# Fitting a nanobody to a Deinococcus peptidase-domain protein

The target was a Peptidase S24/S26A/S26B/S26C domain-containing protein from Deinococcus, possibly just one domain of it: MGADATPIYLLRDVAKAERQPDAYAFVAPNPRVQAPPQSLAVFADSNEMTSDQQRSIHEDDIVFLDLADTAADRPNNIYAVEHQGRVHLRRLTPLPSGLAFTADNPTFALNFIPADQARVLGRAYRIVSDQSPTPSTRLSN

The starting binder was this nanobody (VHH): QVQLQESGGGLVQAGGSLRLSCAASGSTSGIIIMGWYRQAPGKQREFVAISMNGDTNDAGSVKGRFTISRDNAKNTVYLQMNSLEPEDTAVYYCNVVRKRTFYWGQGTQVTVSA

Co-folded model of the target and the binder:
């Protein structure tokens, strides 16, 4: 394979010690955004991060993760995190009680995860969606 | 629930060109990725080119010779293959990703003679 294809996984499988793509083809990242060396992509499996803002993540969107970036030291960035046996996409948010992984969807506003109770799997750096706004929404600090 | 119709394959001499087309029909809302793969005799299927929401990526082995393009109004993806070599001989498959489901075309044969 001569291309820098990025494999796509189900979100729940990212936390597994041995990851294999379930029946999904490898997907190359956007050539305008250099992929980090330890990249993979996941399908979003919920609307927890769906909002009416530009950085909304809808169910079935493809989210690219940098698996080397696990320090969780960039507030307002989105991370894949494992908590109580489930994997979530969440925003690192400073709250009065400390840093927490929060959902962008207001329906889930009270379902935050204190940062010290989650295992950080990687940072989201790109979302690919067929939804508004523009498909090449870039994630940044 | 997505149906794929591939066309444009055939026999061509080395150095020649072909244009593959793949039209998606049926439940086509939510198609994020359309792309091309190929499988040569005795080899595993390999990635050729992918179009993802207006951006493209192509395999290094075909870089500069093949161009993927996409007409979203027609849900159709194209592969322009130039400077064809005998090593490009393979069955070319269209691939579409919609709502976490992968759809594959039936394949179209491309044969490049010396």
């Amino acid at each position: 394979m001569g291309a820098d294809a990025t494999p796509i996984y189900l979100l729940r499988d990212v936390a597994k010690a041995e990851r294999q793509p379930d029946a999904y083809a490898f997907v190359a990242p956007n050539p305008r955004v250099q992929a980090p060396p330890q990249s993979l992509a996941v399908f979003a499996d919920s609307n927890e991060m769906t909002s009416d803002q530009q950085r909304s993540i809808h169910e079935d969107d493809i989210v690219f993760l940098d698996l080397a970036d696990t320090a969780a030291d960039r507030p307002n960035n989105i991370y894949a995190v494992e908590h109580q046996g489930r994997v979530h996409l969440r925003r690192l948010t400073p709250l009065p009680s400390g840093l927490a992984f929060t959902a962008d969807n207001p329906t889930f506003a009270l379902n935050f995860i204190p940062a010290d109770q989650a295992r950080v799997l990687g940072r989201a750096y790109r979302i690919v969606s067929d939804q508004s706004p523009t498909p090449s929404t870039r994630l940044s600090n | 629930q997505v149906q794929l119709q591939e066309s444009g394959g055939g026999l061509v001499q080395a150095g020649g060109s072909l244009r593959l087309s793949c039209a998606a029909s049926g439940s086509t809302s939510g198609i994020i990725i359309m792309g091309w793969y190929r499988q040569a005799p005795g080899k595993q299927r390999e990635f050729v080119a992918i179009s993802m929401n207006g951006d493209t990526n192509d395999a290094g082995s075909v870089k500069g010779r093949f161009t993927i393009s996409r007409d979203n109004a027609k849900n159709t993806v194209y592969l322009q293959m130039n400077s064809l070599e005998p090593e490009d001989t393979a069955v070319y498959y269209c691939n579409v990703v919609r709502k976490r489901t992968f759809y594959w075309g039936q394949g179209t044969q491309v044969t490049v003679s010396a």

Residues are numbered sequentially along each chain, not by an antibody scheme. All structures and binding outcomes here were computed, and none was measured in an experiment.

The target site combined hydrophobic strand residues, including F26, V27, F43, I62, F64 and V128, with the charged E59, D60 and R126. The nanobody met it with all three binding loops, CDR1 to CDR3, and with its framework residues Y37 and F47.

## The hydrophobic strands and the target's N-terminus

The first design combined M52->F and N57->S in CDR2 with F102->L in CDR3, and its predicted affinity was higher. The pose shifted. Where M52 had touched the target's F64 and V128, the new ring also reached V27, A28 and I62. S57 kept the contact with target A28 and added a hydrogen bond to the A5 backbone, while L102 retained target Y24 but gave up A25 and F43. This design alone could not divide the credit, and all three substitutions were carried forward.

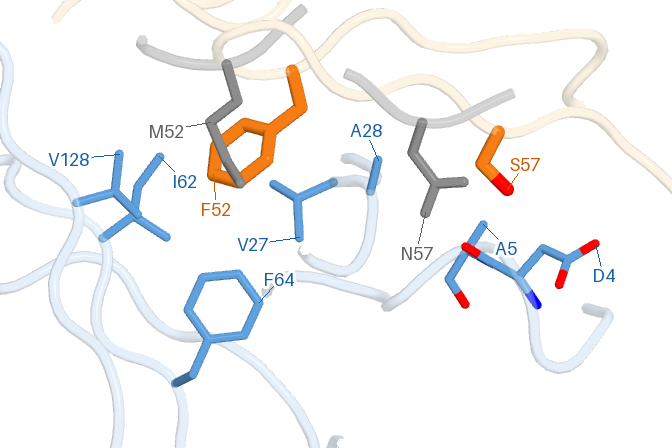
M52->F and N57->S near target A5, V27, I62 and F64, with old side chains gray, new ones orange and target residues blue. Each close-up shows one of several predicted models, with close polar atoms joined by dashes; some don't hold up in repeat predictions, and the text doesn't count them.

Applying F52->H, S57->F and L102->F to that design gave a much poorer predicted binder. No reliable pose emerged. A more polar ring against the hydrophobic strands, or a bulky one beside target A5, could have been responsible, but the effects could not be separated.

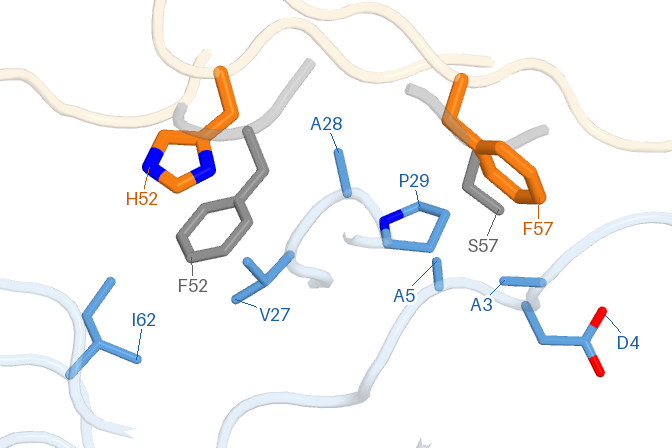
S57->F and F52->H near target A5, V27, A28 and I62.

With V97->I alone, in CDR3, predicted affinity was far lower. Valine had rested against the target's F43, and the isoleucine version could not be placed with confidence. The difference was one carbon, which suggested little spare room there.

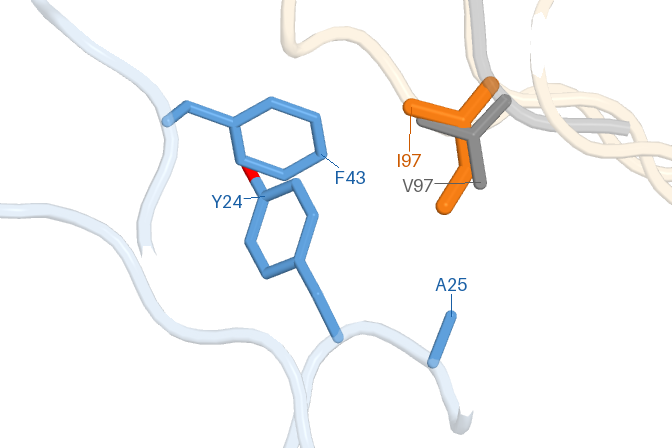
V97->I beside target Y24, A25 and F43.

S57->I in CDR2 also made a much poorer predicted binder, with an uncertain pose. Serine had fitted against target A5 and A28 while bonding to the A5 backbone. Isoleucine, larger and without a hydroxyl, probably could not occupy that spot in the same way.

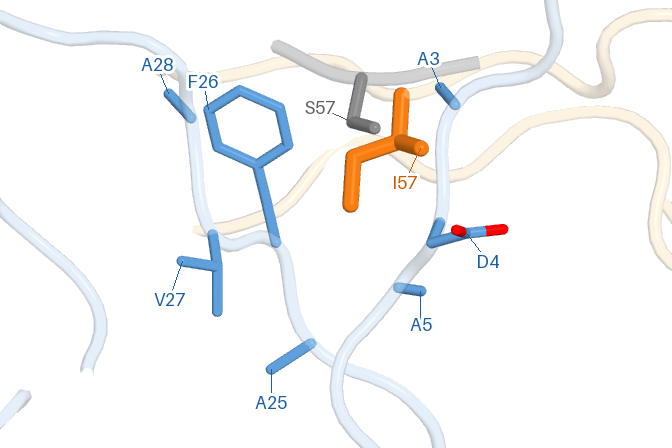
S57->I near target A3, A5 and A28.

In CDR1, I33->L left predicted affinity far lower. I33 had nestled among the target's V27, F43 and I62, and no dependable arrangement was found with leucine. The two side chains share a size and a greasy character, so the position of the branch probably mattered.

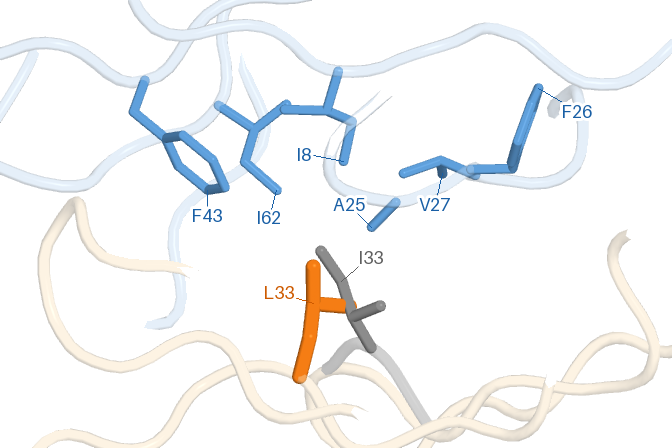
I33->L among target V27, F43 and I62.

## The CDR1 edge and the CDR2 contacts

S29->Y, in CDR1, produced a better predicted binder. Serine had made no steady contact, and tyrosine only grazed the target's Q131. Elsewhere, binder K99 gained a salt bridge to target D60, and binder D55 lost its contact with P31. The ring's own contact did little to explain the gain, but Y29 joined the best design so far.

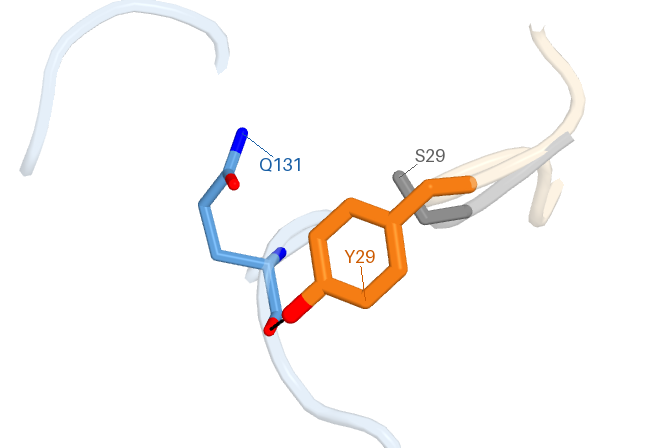
S29->Y beside target Q131.

The next design tried F52->M, restoring the original residue, and predicted affinity was much lower. In a shifted pose, methionine merely brushed target R126 and V128, where phenylalanine had spanned V27, A28, I62, F64 and V128. Binder S57 also lost its hold on target A5, and new contacts around target S129 did not compensate. This single substitution suggested that the broad ring anchored CDR2.

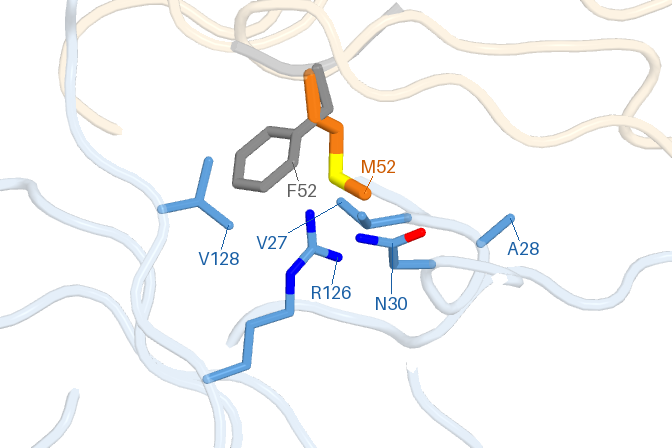
F52->M near target V27, R126 and V128, with the old binder laid onto the new pose.

Together, Y29->S, F52->M and N53->R made a far poorer predicted binder than the best design so far. In CDR2, R53 kept asparagine's contact with target V128 and added hydrogen bonds to the S129 and Q131 backbones. However, M52 reached only V27 and V128, S29 had no steady partner, and binder K99 lost its salt bridge. The added hydrogen bonds apparently could not offset those losses.

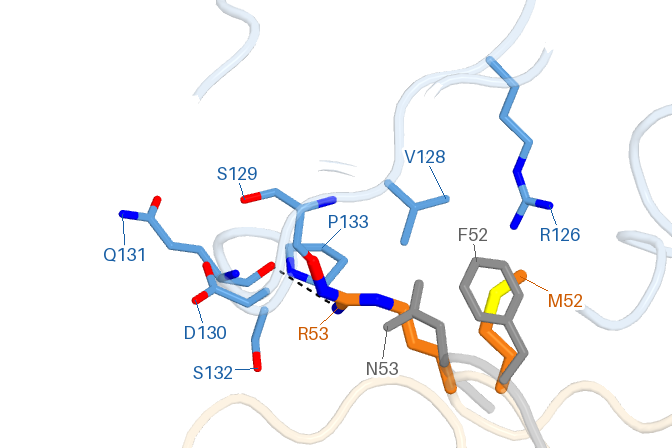
F52->M and N53->R near target V128, S129 and Q131.

Predicted affinity was also much lower after S57->N alone. Asparagine still touched target A5 and A28 and even reached P29, but its hydrogen bond went to the backbone of A3 instead of A5. Taken with the isoleucine result, this pointed to a need for a small side chain close to the target backbone.

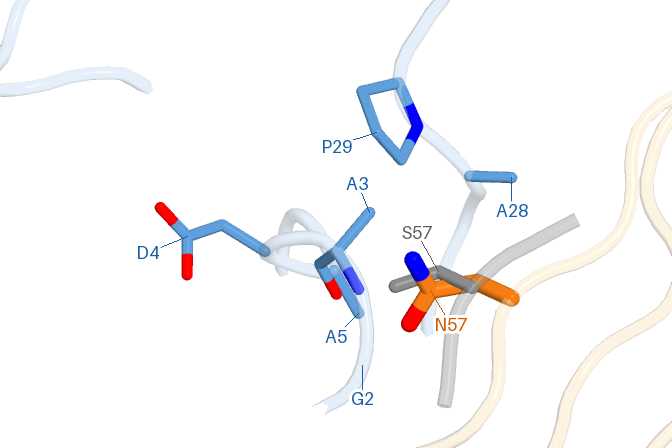
S57->N near target A3, A5, A28 and P29.

D55->S, also in CDR2, gave lower predicted affinity, though the drop was less severe. Aspartate had lain against target P29 and N30 and formed a salt bridge with R126. Serine only skimmed that loop, and losing the charge pair probably outweighed a new contact between binder Y29 and target S132.

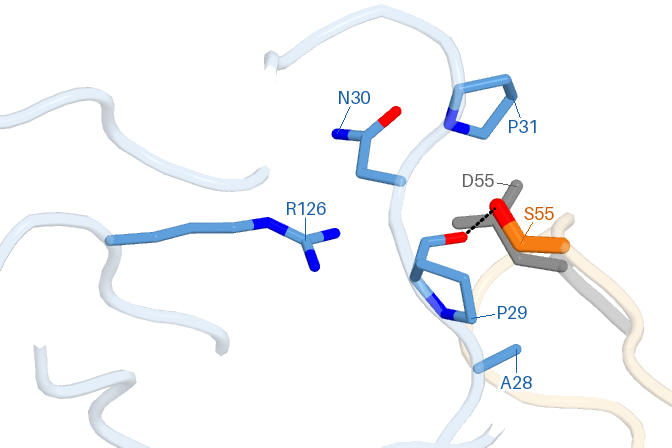
D55->S near target P29, N30 and R126.

## Across the three loops

The combination of N53->G, D55->S and L102->Y was a much poorer predicted binder. The replaced residues had contacted target V128, R126 and Y24, respectively, and the new design had no trustworthy pose. D55->S had cost less on its own, so one or both of its companions probably added to the loss.

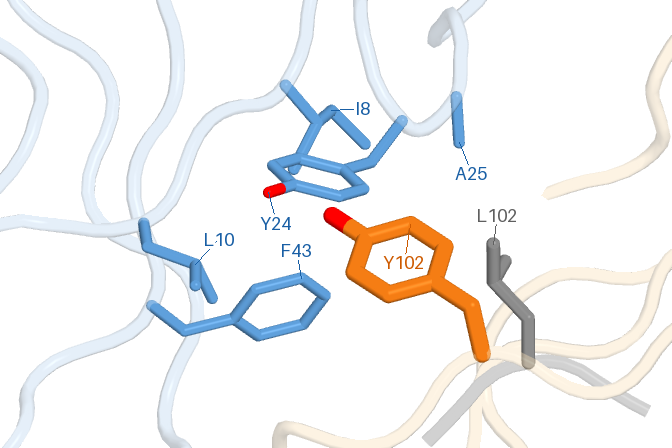
L102->Y near target Y24, A25 and F43.

Y29->L, I33->Y and F52->Q came next, and predicted affinity was far lower. The binding geometry was unresolved. Binder I33 and F52 had both pressed on target V27 and I62, so enlarging one while making the other polar may have disrupted that shared patch, though no single substitution could be blamed.

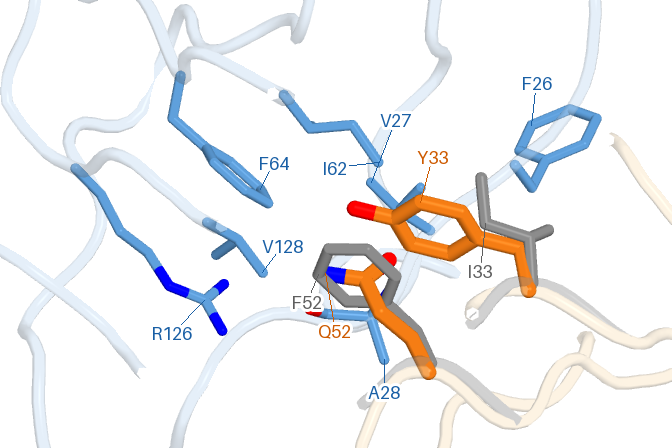
I33->Y and F52->Q near target V27, I62 and F64, with the variant laid onto the earlier design's pose.

A design carrying I50->P, F52->Y and L102->F was likewise a much poorer predicted binder. The nanobody shifted, and Y52 held none of phenylalanine's contacts steadily. P50, in CDR2, kept target F26 and A28 but traded V27 for M1, while F102 stayed on Y24. Tyrosine's hydroxyl may have suited the nonpolar patch badly, or proline may have reshaped CDR2.

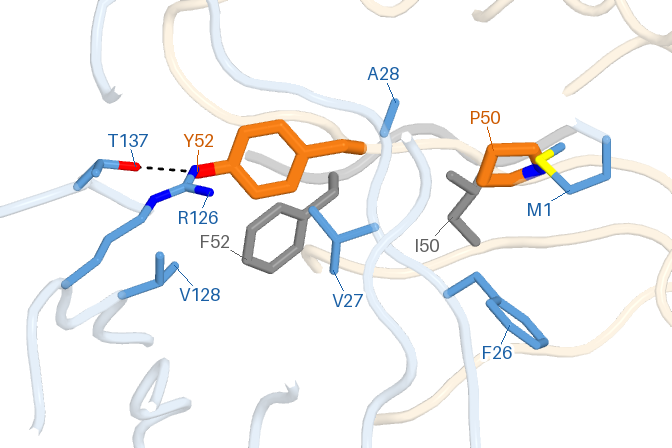
F52->Y and I50->P near target M1, F26, V27 and A28.

## CDR3 and the acidic patch

R100->L sent predicted affinity far lower. Arginine had formed salt bridges with the target's E59 and D60, lain along L10, F43 and D45, and made a backbone hydrogen bond to Y24. The leucine design had no convincing pose, plausibly because a neutral, greasy side chain could not pair with those acids.

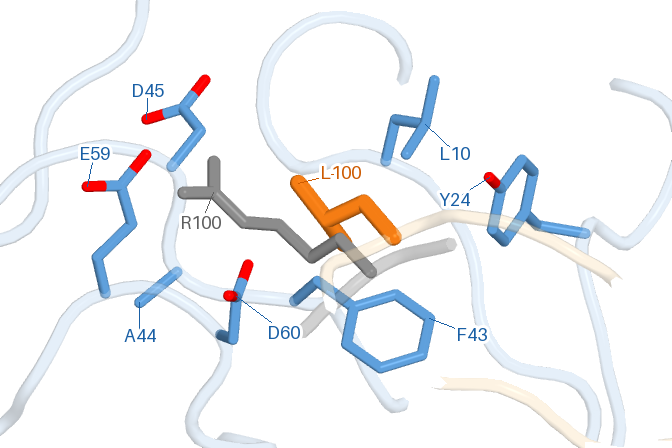
R100->L near target F43, D45, E59 and D60.

Combining Y29->P, R100->K and L102->G also yielded a much poorer predicted binder, again without a reliable placement. Lysine preserved the charge, but glycine removed the side chain that had met target Y24, and proline may have distorted CDR1. Whether lysine alone could replace arginine remained open.

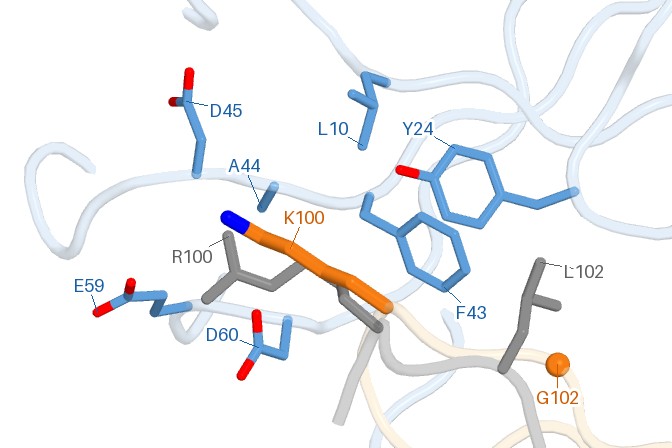
R100->K and L102->G near target Y24, F43, E59 and D60.

## CDR1 and the flanks of CDR2

With G30->Y in CDR1 and T56->L and S57->N in CDR2, predicted affinity was much lower. G30 had grazed target D130, whereas Y30 reached P135, and position 56 remained only lightly in touch with A28. N57 lost serine's bond to target A5, and binder I33 came away from V27 and F43. A new salt bridge from binder R98 to target D130 did not rescue the design. S57->N had been costly alone, so the other two substitutions were hard to judge.

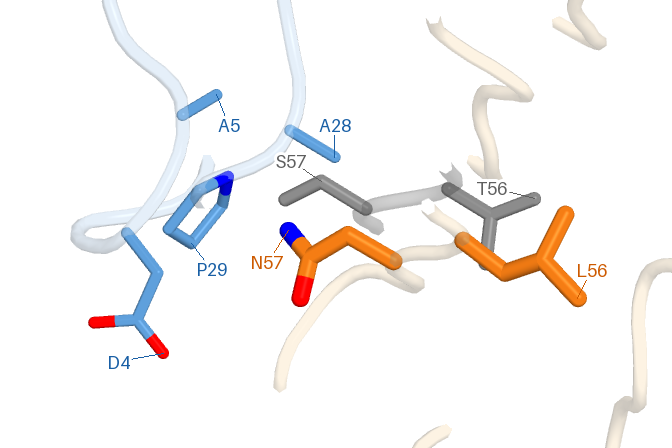
S57->N and T56->L near target A5, A28 and P29.

The single substitution I50->V gave a better predicted binder. Valine touched the same target residues as isoleucine: F26, V27 and A28. Elsewhere, binder I32 gained a contact with target P135, and binder N53 a hydrogen bond to T137. The smaller side chain may have let the loops settle differently, although its own contacts did not explain the gain. This became the best design so far.

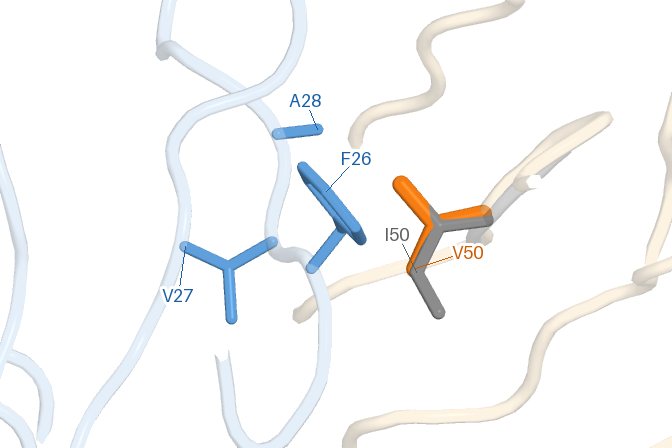
I50->V beside target F26, V27 and A28.

D58->T, in CDR2, left predicted affinity essentially unchanged. Neither residue made steady contact with the target, consistent with a position outside the interface, and the substitution was not kept.

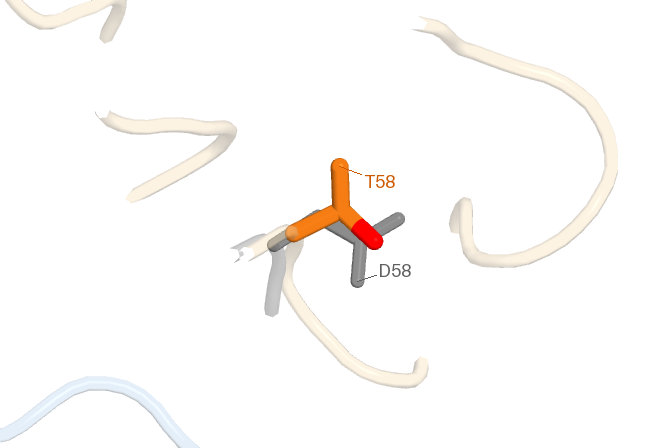
D58->T, with no target residue close enough to be drawn.

## What this target wants from a binder

The best design overall carried S29->Y, I50->V, M52->F, N57->S and F102->L. It was a far better predicted binder than the starting nanobody, and its interface was modelled with confidence.

Its sequence was: QVQLQESGGGLVQAGGSLRLSCAASGSTYGIIIMGWYRQAPGKQREFVAVSFNGDTSDAGSVKGRFTISRDNAKNTVYLQMNSLEPEDTAVYYCNVVRKRTLYWGQGTQVTVSA

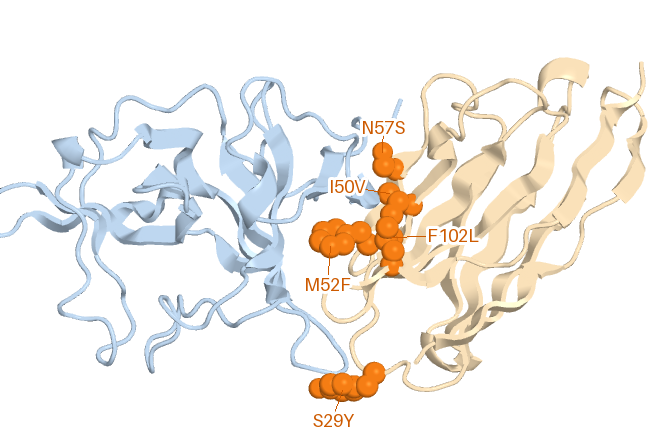
The whole final complex, with the target pale blue, the binder pale orange and the side chains that differ from the start as orange spheres.

The predictions favored a closely fitted hydrophobic center: phenylalanine at binder position 52 across target V27, I62, F64 and V128, isoleucine at 33, and valine at 50 and 97. The binder's Y37 and F47 supported it at target F26. Binder L102 lay against target Y24, though its contribution was never isolated.

Around that center, they favored a small serine at 57 to bond with the target's N-terminal backbone, aspartate at 55 opposite target R126, and arginine at 100 opposite target E59 and D60. Tyrosine at 29 helped at the edge, for less clear reasons.

The predictions argued against removing either charge, enlarging position 57 or replacing the ring at 52 with methionine. Even I33->L and V97->I sharply lowered predicted affinity, suggesting that this surface needs side chains of a particular shape as well as hydrophobic character.